# Mutations in a minibinder against an Azospirillum HTH iclR-type domain-containing protein

Target sequence: MVSPRLCWEQMRAKRVFIQRDLVVPGVSVRTAKSFLEKAMAAGLVRMKEPRQKSGGVQPAVYELVQDVGRRCPRFRKGKLDPVPQPFERMWAAMKPLRSGWTVRELASLTRSGESNTWNYVAALRRHGYLDTLAEAVGGAFPTEGRYRLKKGKNTGPDAPQALRGGRLWDPNLSILVDAVTE

Starting binder: PTKEELQELVNEVLRLFKELMTPEFAEEYGGWVKDVIDIMAGQLKENNPETLKIFKRFLEETIELEKEMLAAQQ

Modelled complex:
Amino acid sequence: MVSPRLCWEQMRAKRVFIQRDLVVPGVSVRTAKSFLEKAMAAGLVRMKEPRQKSGGVQPAVYELVQDVGRRCPRFRKGKLDPVPQPFERMWAAMKPLRSGWTVRELASLTRSGESNTWNYVAALRRHGYLDTLAEAVGGAFPTEGRYRLKKGKNTGPDAPQALRGGRLWDPNLSILVDAVTE
Amino acid sequence: PTKEELQELVNEVLRLFKELMTPEFAEEYGGWVKDVIDIMAGQLKENNPETLKIFKRFLEETIELEKEMLAAQQ
């Protein structure tokens, strides 16, 4: 269960919220408070209205002032930690590797699981992003496939995103990329 | 690989990393550079020559790409 992600989604959806708005199924009060405090310390959230000083109980109101995007931010020592996701590391790593790579090599370089890496590479292959330099061969004497980013498919700094249903979103081009046809 | 060959590989990786880590590069590529640093630290502890070789190749090709970009600005 990814509790901080749900907090972030609530912050993005509401924009102006109280702490309790972040306490959804799968998120404890403690987790919501911790994430909110870190987001404030990093400058992504501000206190718009302080807690009521007298009379009835009015909770503090917060505002999301810097939306860093769909991916849940991580924090370290009171600052935003820009550690990229595995597929973002794979994209960054394959861009300069014009001599080619195997799935095992890419997984090792990016400290990613081999299955996760294979899935991302397969998605990029299906959508025409990769040259196949050597085909994977199964059986008694298997050999590893070797790939590289196709010339002209280094579309930009943001990694293409594999979506449900086998679709691929390229944020650099702001398009859903069609799977290649044979 | 021999112990000496592994040490030479480690030394070359460190040299390439220092060459890549200019202030300009660190500023432009900071986030994923941190991830690369973490990967390198893990590889040095494990002394895995296969992984060090791919990391060396990554550094070499990244440096070459950076030089190409700087030359295009001339």
């Amino acid at each position: 269960m990814v509790s901080p992600r749900l907090c972030w989604e609530q912050m993005r959806a509401k924009r102006v919220f109280i702490q309790r708005d972040l306490v959804v199924p799968g998120v404890s009060v403690r987790t919501a408070k911790s994430f909110l405090e870190k987001a404030m310390a990093a400058g992504l959230v501000r206190m718009k209205e302080p807690r009521q000083k007298s009379g009835g109980v009015q909770p503090a109101v917060y505002e999301l002032v810097q939306d860093v995007g769909r991916r849940c931010p991580r924090f370290r020592k009171g600052k935003l930690d820009p550690v990229p996701q595995p597929f973002e590391r794979m994209w960054a790593a394959m861009k300069p590797l014009r001599s080619g790579w195997t799935v095992r090599e890419l997984a090792s370089l990016t400290r990613s699981g081999e299955s996760n890496t294979w899935n991302y590479v397969a998605a990029l292959r299906r959508h025409g992003y990769l040259d196949t330099l050597a085909e994977a061969v199964g059986g008694a004497f298997p050999t590893e496939g070797r790939y590289r980013l196709k010339k002209g498919k280094n579309t930009g700094p943001d990694a293409p995103q594999a979506l449900r249903g086998g679709r691929l979103w390229d944020p650099n081009l702001s398009i859903l990329v069609d799977a290649v046809t044979e | 690989p021999t112990k000496e060959e592994l040490q030479e590989l480690v030394n070359e990786v460190l040299r390439l990393f220092k060459e890549l880590m200019t202030p300009e590069f660190a500023e432009e590529y900071g986030g994923w550079v941190k991830d690369v640093i973490d990967i390198m630290a893990g590889q040095l502890k494990e002394n895995n020559p296969e992984t060090l070789k791919i990391f060396k190749r990554f550094l070499e090709e990244t440096i070459e790409l950076e030089k190409e970009m700087l030359a295009a600005q001339q």

All structures and binding effects described here were computed, not measured.

## 1. E64I

Binder E64, in helix 3, only grazed target R98. With E64I introduced, predicted binding held steady. The isoleucine found no lasting partner, and binder I39 lost contact with target T110. The glutamate had probably contributed little.

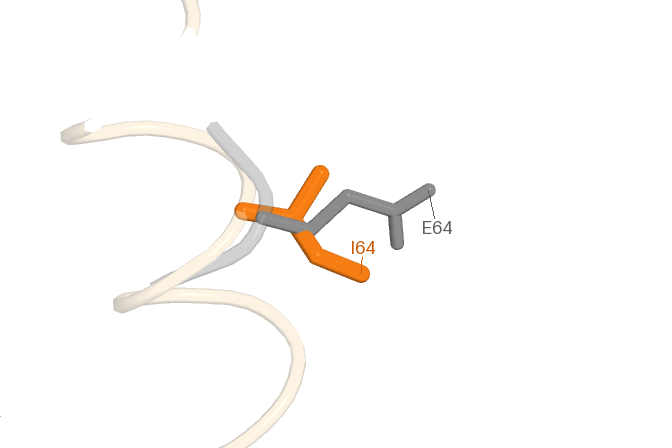
E64I, with the old binder laid onto the new pose and no target residue near enough to draw (close-ups show old side chains gray, new ones orange and target residues blue). Here and below, any dashes link polar atoms that lie close in one sampled model; the text counts only contacts that most of the models share.

## 2. E61Q

Binder E61, in helix 3, lay against target L97 and hydrogen-bonded to S99 and the backbone of R98 and S99. For the E61Q variant, predicted affinity stayed level with the running best. Glutamine kept these contacts, suggesting that the loop needed hydrogen bonds more than a charge. Elsewhere, binder E28, Y29 and W32 reached target K95, A92 and A93, respectively, without evident benefit.

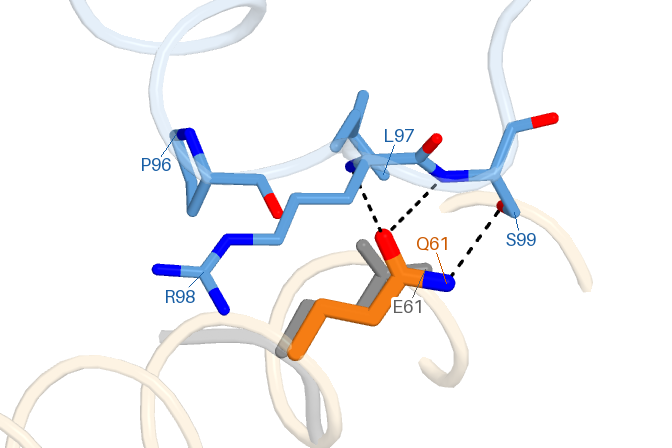
E61Q beside target P96, L97, R98 and S99.

## 3. E61R

Arginine replaced the same glutamate at the target's L97–S99 loop. Scoring E61R suggested much poorer binding. No reliable pose emerged. Arginine is longer, positive and unable to accept hydrogen bonds through its side chain, so it probably suited neither the backbone NH groups nor nearby target R98.

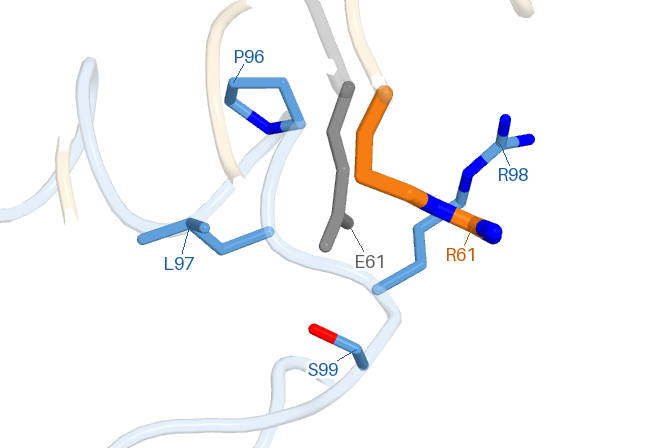
E61R, laid onto the earlier design's pose, with target P96–S99.

## 4. T51V

Binder T51, in helix 3, hydrogen-bonded to target S108. Our model estimated that T51V did not appreciably change binding. Valine, similar in shape but lacking the hydroxyl, only brushed S108, so that bond appeared dispensable.

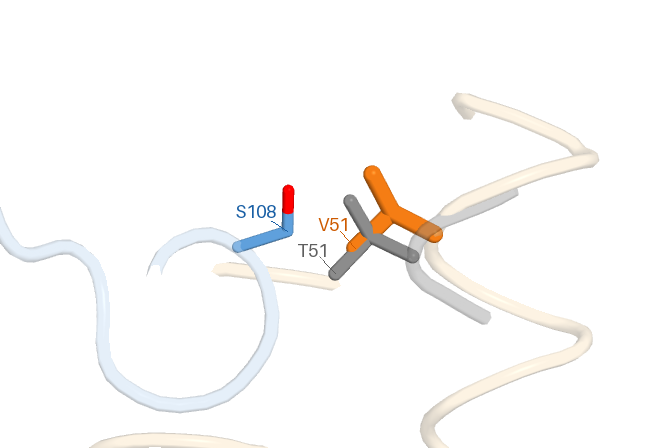
T51V and target S108, with the old binder laid onto the new pose.

## 5. E61V+T62N

Binder E61 bonded to the target's R98–S99 segment, while its neighbor T62 lightly touched target P96. With E61V+T62N introduced, predicted binding was far looser. The complex could not be modelled with confidence. Valine cannot make the glutamate's hydrogen bonds, a plausible cause, although neither mutation was tested alone.

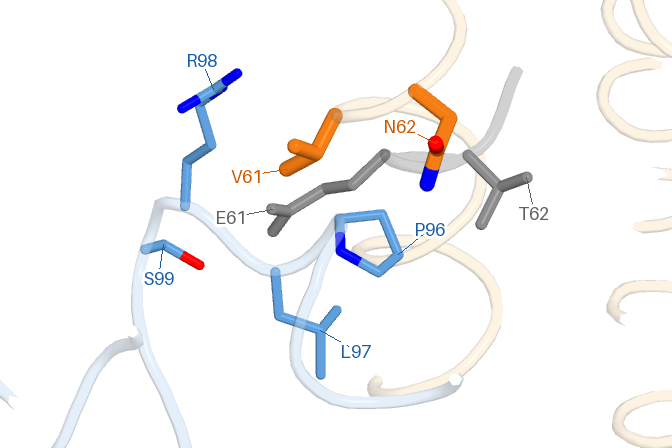
E61V+T62N beside target P96–S99.

## 6. K34E

Binder K34, in helix 2, made marginal contact with target P82. For the K34E variant, computed affinity stayed about level. The glutamate had no persistent target contact, which may explain why reversing the charge mattered little.

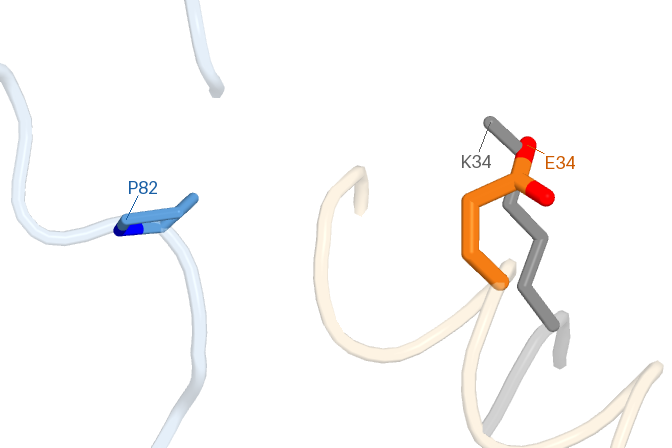
K34E near target P82.

## 7. E61D

This mutation shortened binder E61, the partner of target L97–S99, by one methylene. Scoring E61D suggested poorer binding. Aspartate retained the packing and hydrogen bonds, so the contacts did not explain the loss. Since glutamine was tolerated, a shorter reach may have strained those bonds.

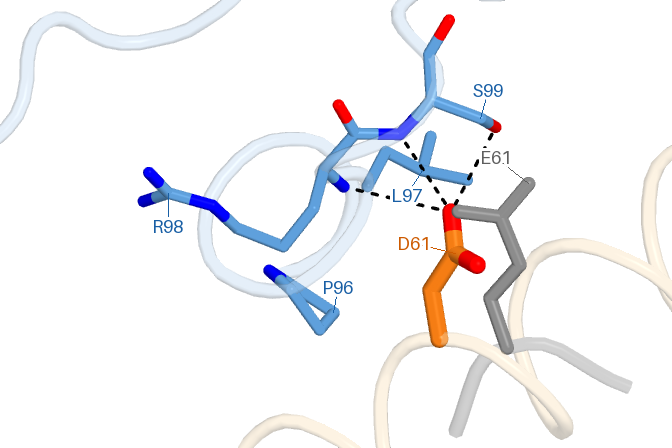
E61D beside target P96–S99.

## 8. F58R

Binder F58, in helix 3, rested on target A93, P96, L97 and L109. Our model estimated that F58R greatly diminished binding. It gave no dependable pose. Exchanging an aromatic ring for a charged group on this nonpolar patch probably sacrificed packing and made burial costly.

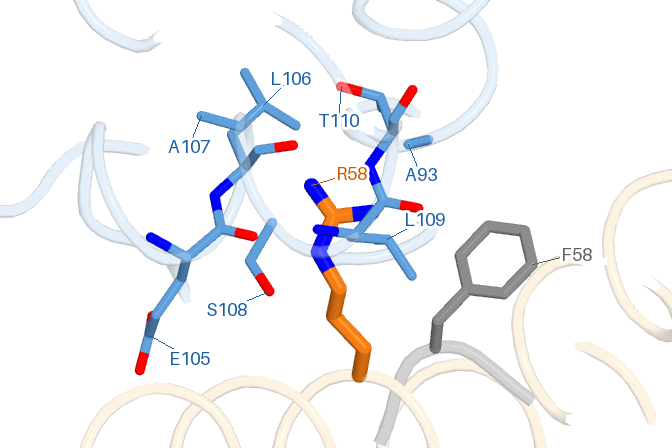
F58R, laid onto the earlier design's pose, with target A93 and E105–T110.

## 9. K34H

Histidine replaced binder K34, which skimmed target P82. With K34H introduced, predicted binding remained steady. Like glutamate, histidine formed no stable contact, consistent with a peripheral position.

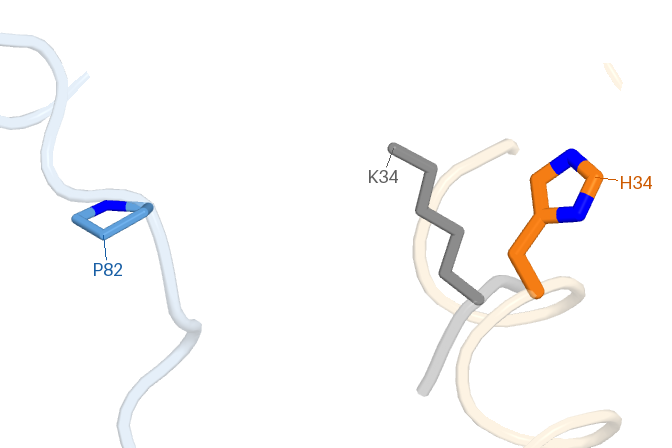
K34H near target P82.

## 10. D38E+A41E

Neither D38 nor A41, both in binder helix 2, consistently touched the target. For the D38E+A41E variant, predicted affinity stayed close to that of the running best. E38 just reached target R111, E41 remained free, and binder I39 lost target T110. Neither glutamate formed a salt bridge, perhaps explaining the lack of effect.

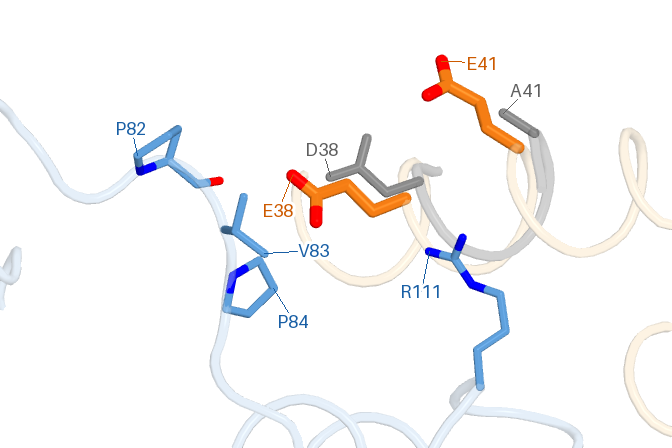
D38E+A41E with target P82, V83, P84 and R111, the old binder laid onto the new pose.

## 11. E24P+L65I

Binder E24, early in helix 2, had no regular target contact, whereas L65, in helix 3, lay against target P96. Scoring E24P+L65I suggested better binding, and this variant became the running best.

P24 stayed clear of the target, while I65 packed against both P96 and R98. Binder E28 gained a salt bridge to target R12, binder W32 and M40 met target R71 and A93, respectively, and binder I39 lost target T110. Isoleucine's branched shape may have fitted the loop better, and proline may have stiffened the start of its helix. Their contributions could not be separated.

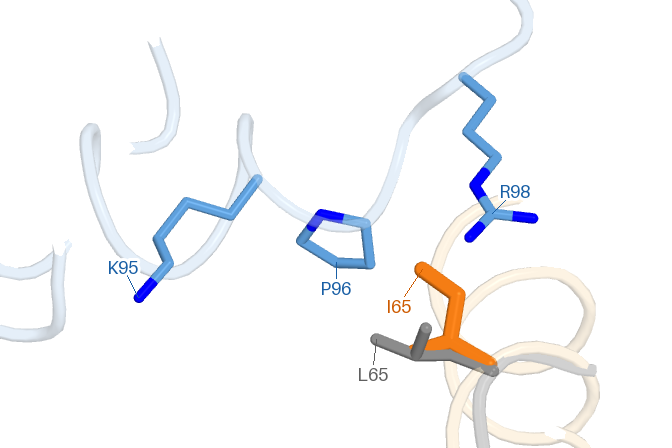
L65I with target K95, P96 and R98, the old binder laid onto the new pose.

## 12. G31R

In the E24P+L65I background, binder G31, in helix 2, made only slight contact with target V68. Our model estimated that G31R boosted binding, and it was carried forward with the other two mutations.

The pose shifted, and R31 packed against target R71 despite their like charges. Binder D35 gained a salt bridge to R71, while binder W32 left R71 to pack on target K95 and hydrogen-bond to the A92 backbone. Binder E28 lost its bridge to target R12, and binder I39 lost target R111. Arginines can lie together when a nearby carboxylate offsets their charge, as D35 may have done. Replacing glycine may also have stabilized the helix.

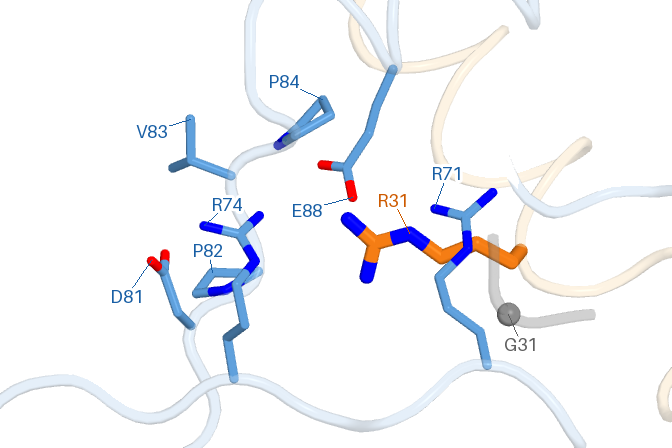
G31R with target R71, R74, D81–P84 and E88, the old binder laid onto the new pose.

## 13. E28K

Binder E28, in helix 2, now only brushed target R70 and P157. With E28K introduced, predicted binding held steady. Lysine kept a glancing contact with P157, binder R31 gained a salt bridge to target D158, and binder E61 lost its packing on target S99. Position 28 seemed too loosely engaged for its charge to matter.

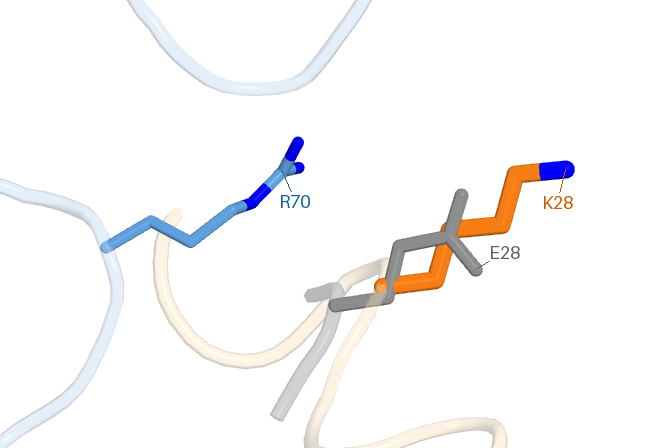
E28K near target R70.

## 14. P23E

Binder P23, early in helix 2, had no sustained target contact. For the P23E variant, expected affinity stayed level. Glutamate found no partner either, as would be expected away from the interface.

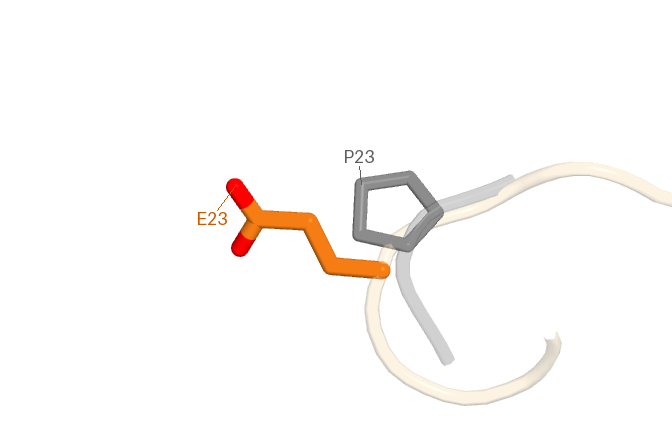
P23E, with no target residue near enough to draw.

## 15. E46S

Binder E46, in the loop between helices 2 and 3, grazed target R111. Scoring E46S suggested essentially unchanged binding. Serine lost that contact, while binder Q43 gained packing on target L109 and binder D35 lost it on target P84. The glutamate had probably added little.

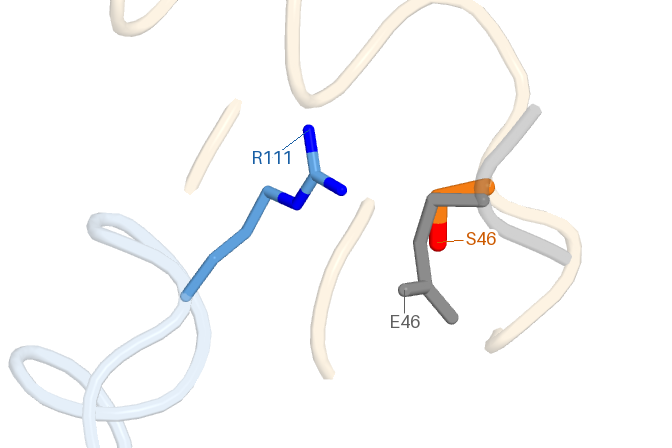
E46S near target R111.

## 16. E61Q

E61Q was introduced again, now with E24P+G31R+L65I present. Binder E61 packed on target L97 and S99 and retained its hydrogen bonds to the loop. Our model estimated that E61Q did not appreciably change binding. Glutamine lost the S99 packing but preserved the hydrogen bonds, again suggesting that the charge was optional.

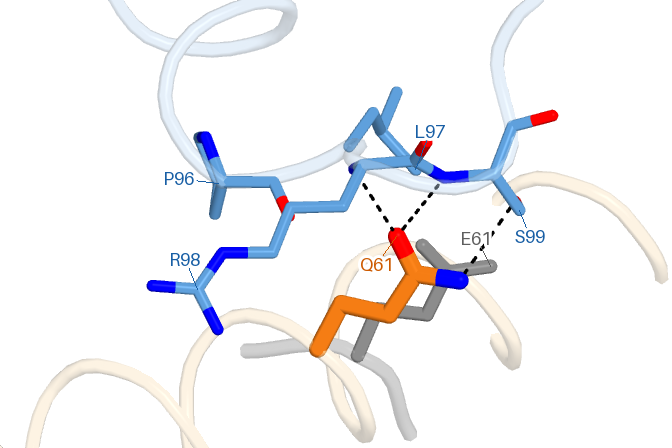
E61Q in the E24P+G31R+L65I background, beside target P96–S99.

## Final design and target preferences

The best design carried E24P+G31R+L65I. It was predicted to bind far better than the starting binder, with a confidently modelled interface.

Final binder: PTKEELQELVNEVLRLFKELMTPPFAEEYGRWVKDVIDIMAGQLKENNPETLKIFKRFLEETIEIEKEMLAAQQ

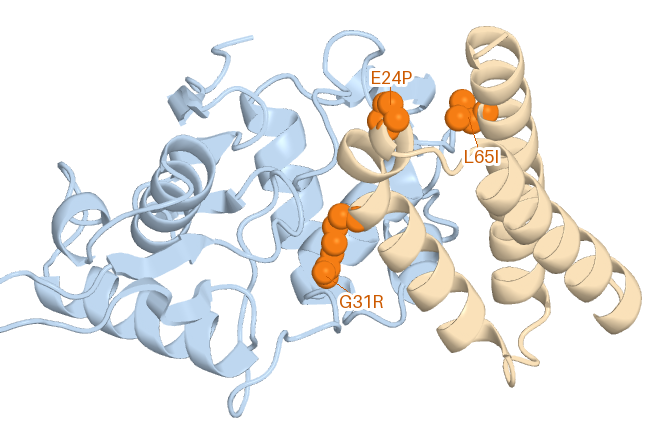
The final complex, with the target pale blue, the binder pale orange and side chains differing from the start as orange spheres.

The predictions favored a nonpolar center bordered by well-placed polar groups. Binder F58 covered target A93, P96, L97 and L109, supported by binder I39, I54 and F55, although those three were never varied. At binder position 61, glutamate or glutamine appeared to offer the right length and hydrogen-bond acceptor for the target's R98–S99 loop. Isoleucine at binder position 65 packed on target P96 and R98, but was tested only together with E24P.

In binder helix 2, the predictions favored arginine over glycine at position 31, with R31 and D35 engaging target R71 and W32 lying on target A92, K95 and P96. Untested salt bridges joined binder E27, R57 and E68 to target R12, E105 and R98, respectively.

The mutations tried at binder positions 23, 28, 34, 38, 41, 46, 51 and 64 made little predicted difference. The predictions argued against arginine at position 58, arginine or aspartate at position 61, and the combination E61V+T62N.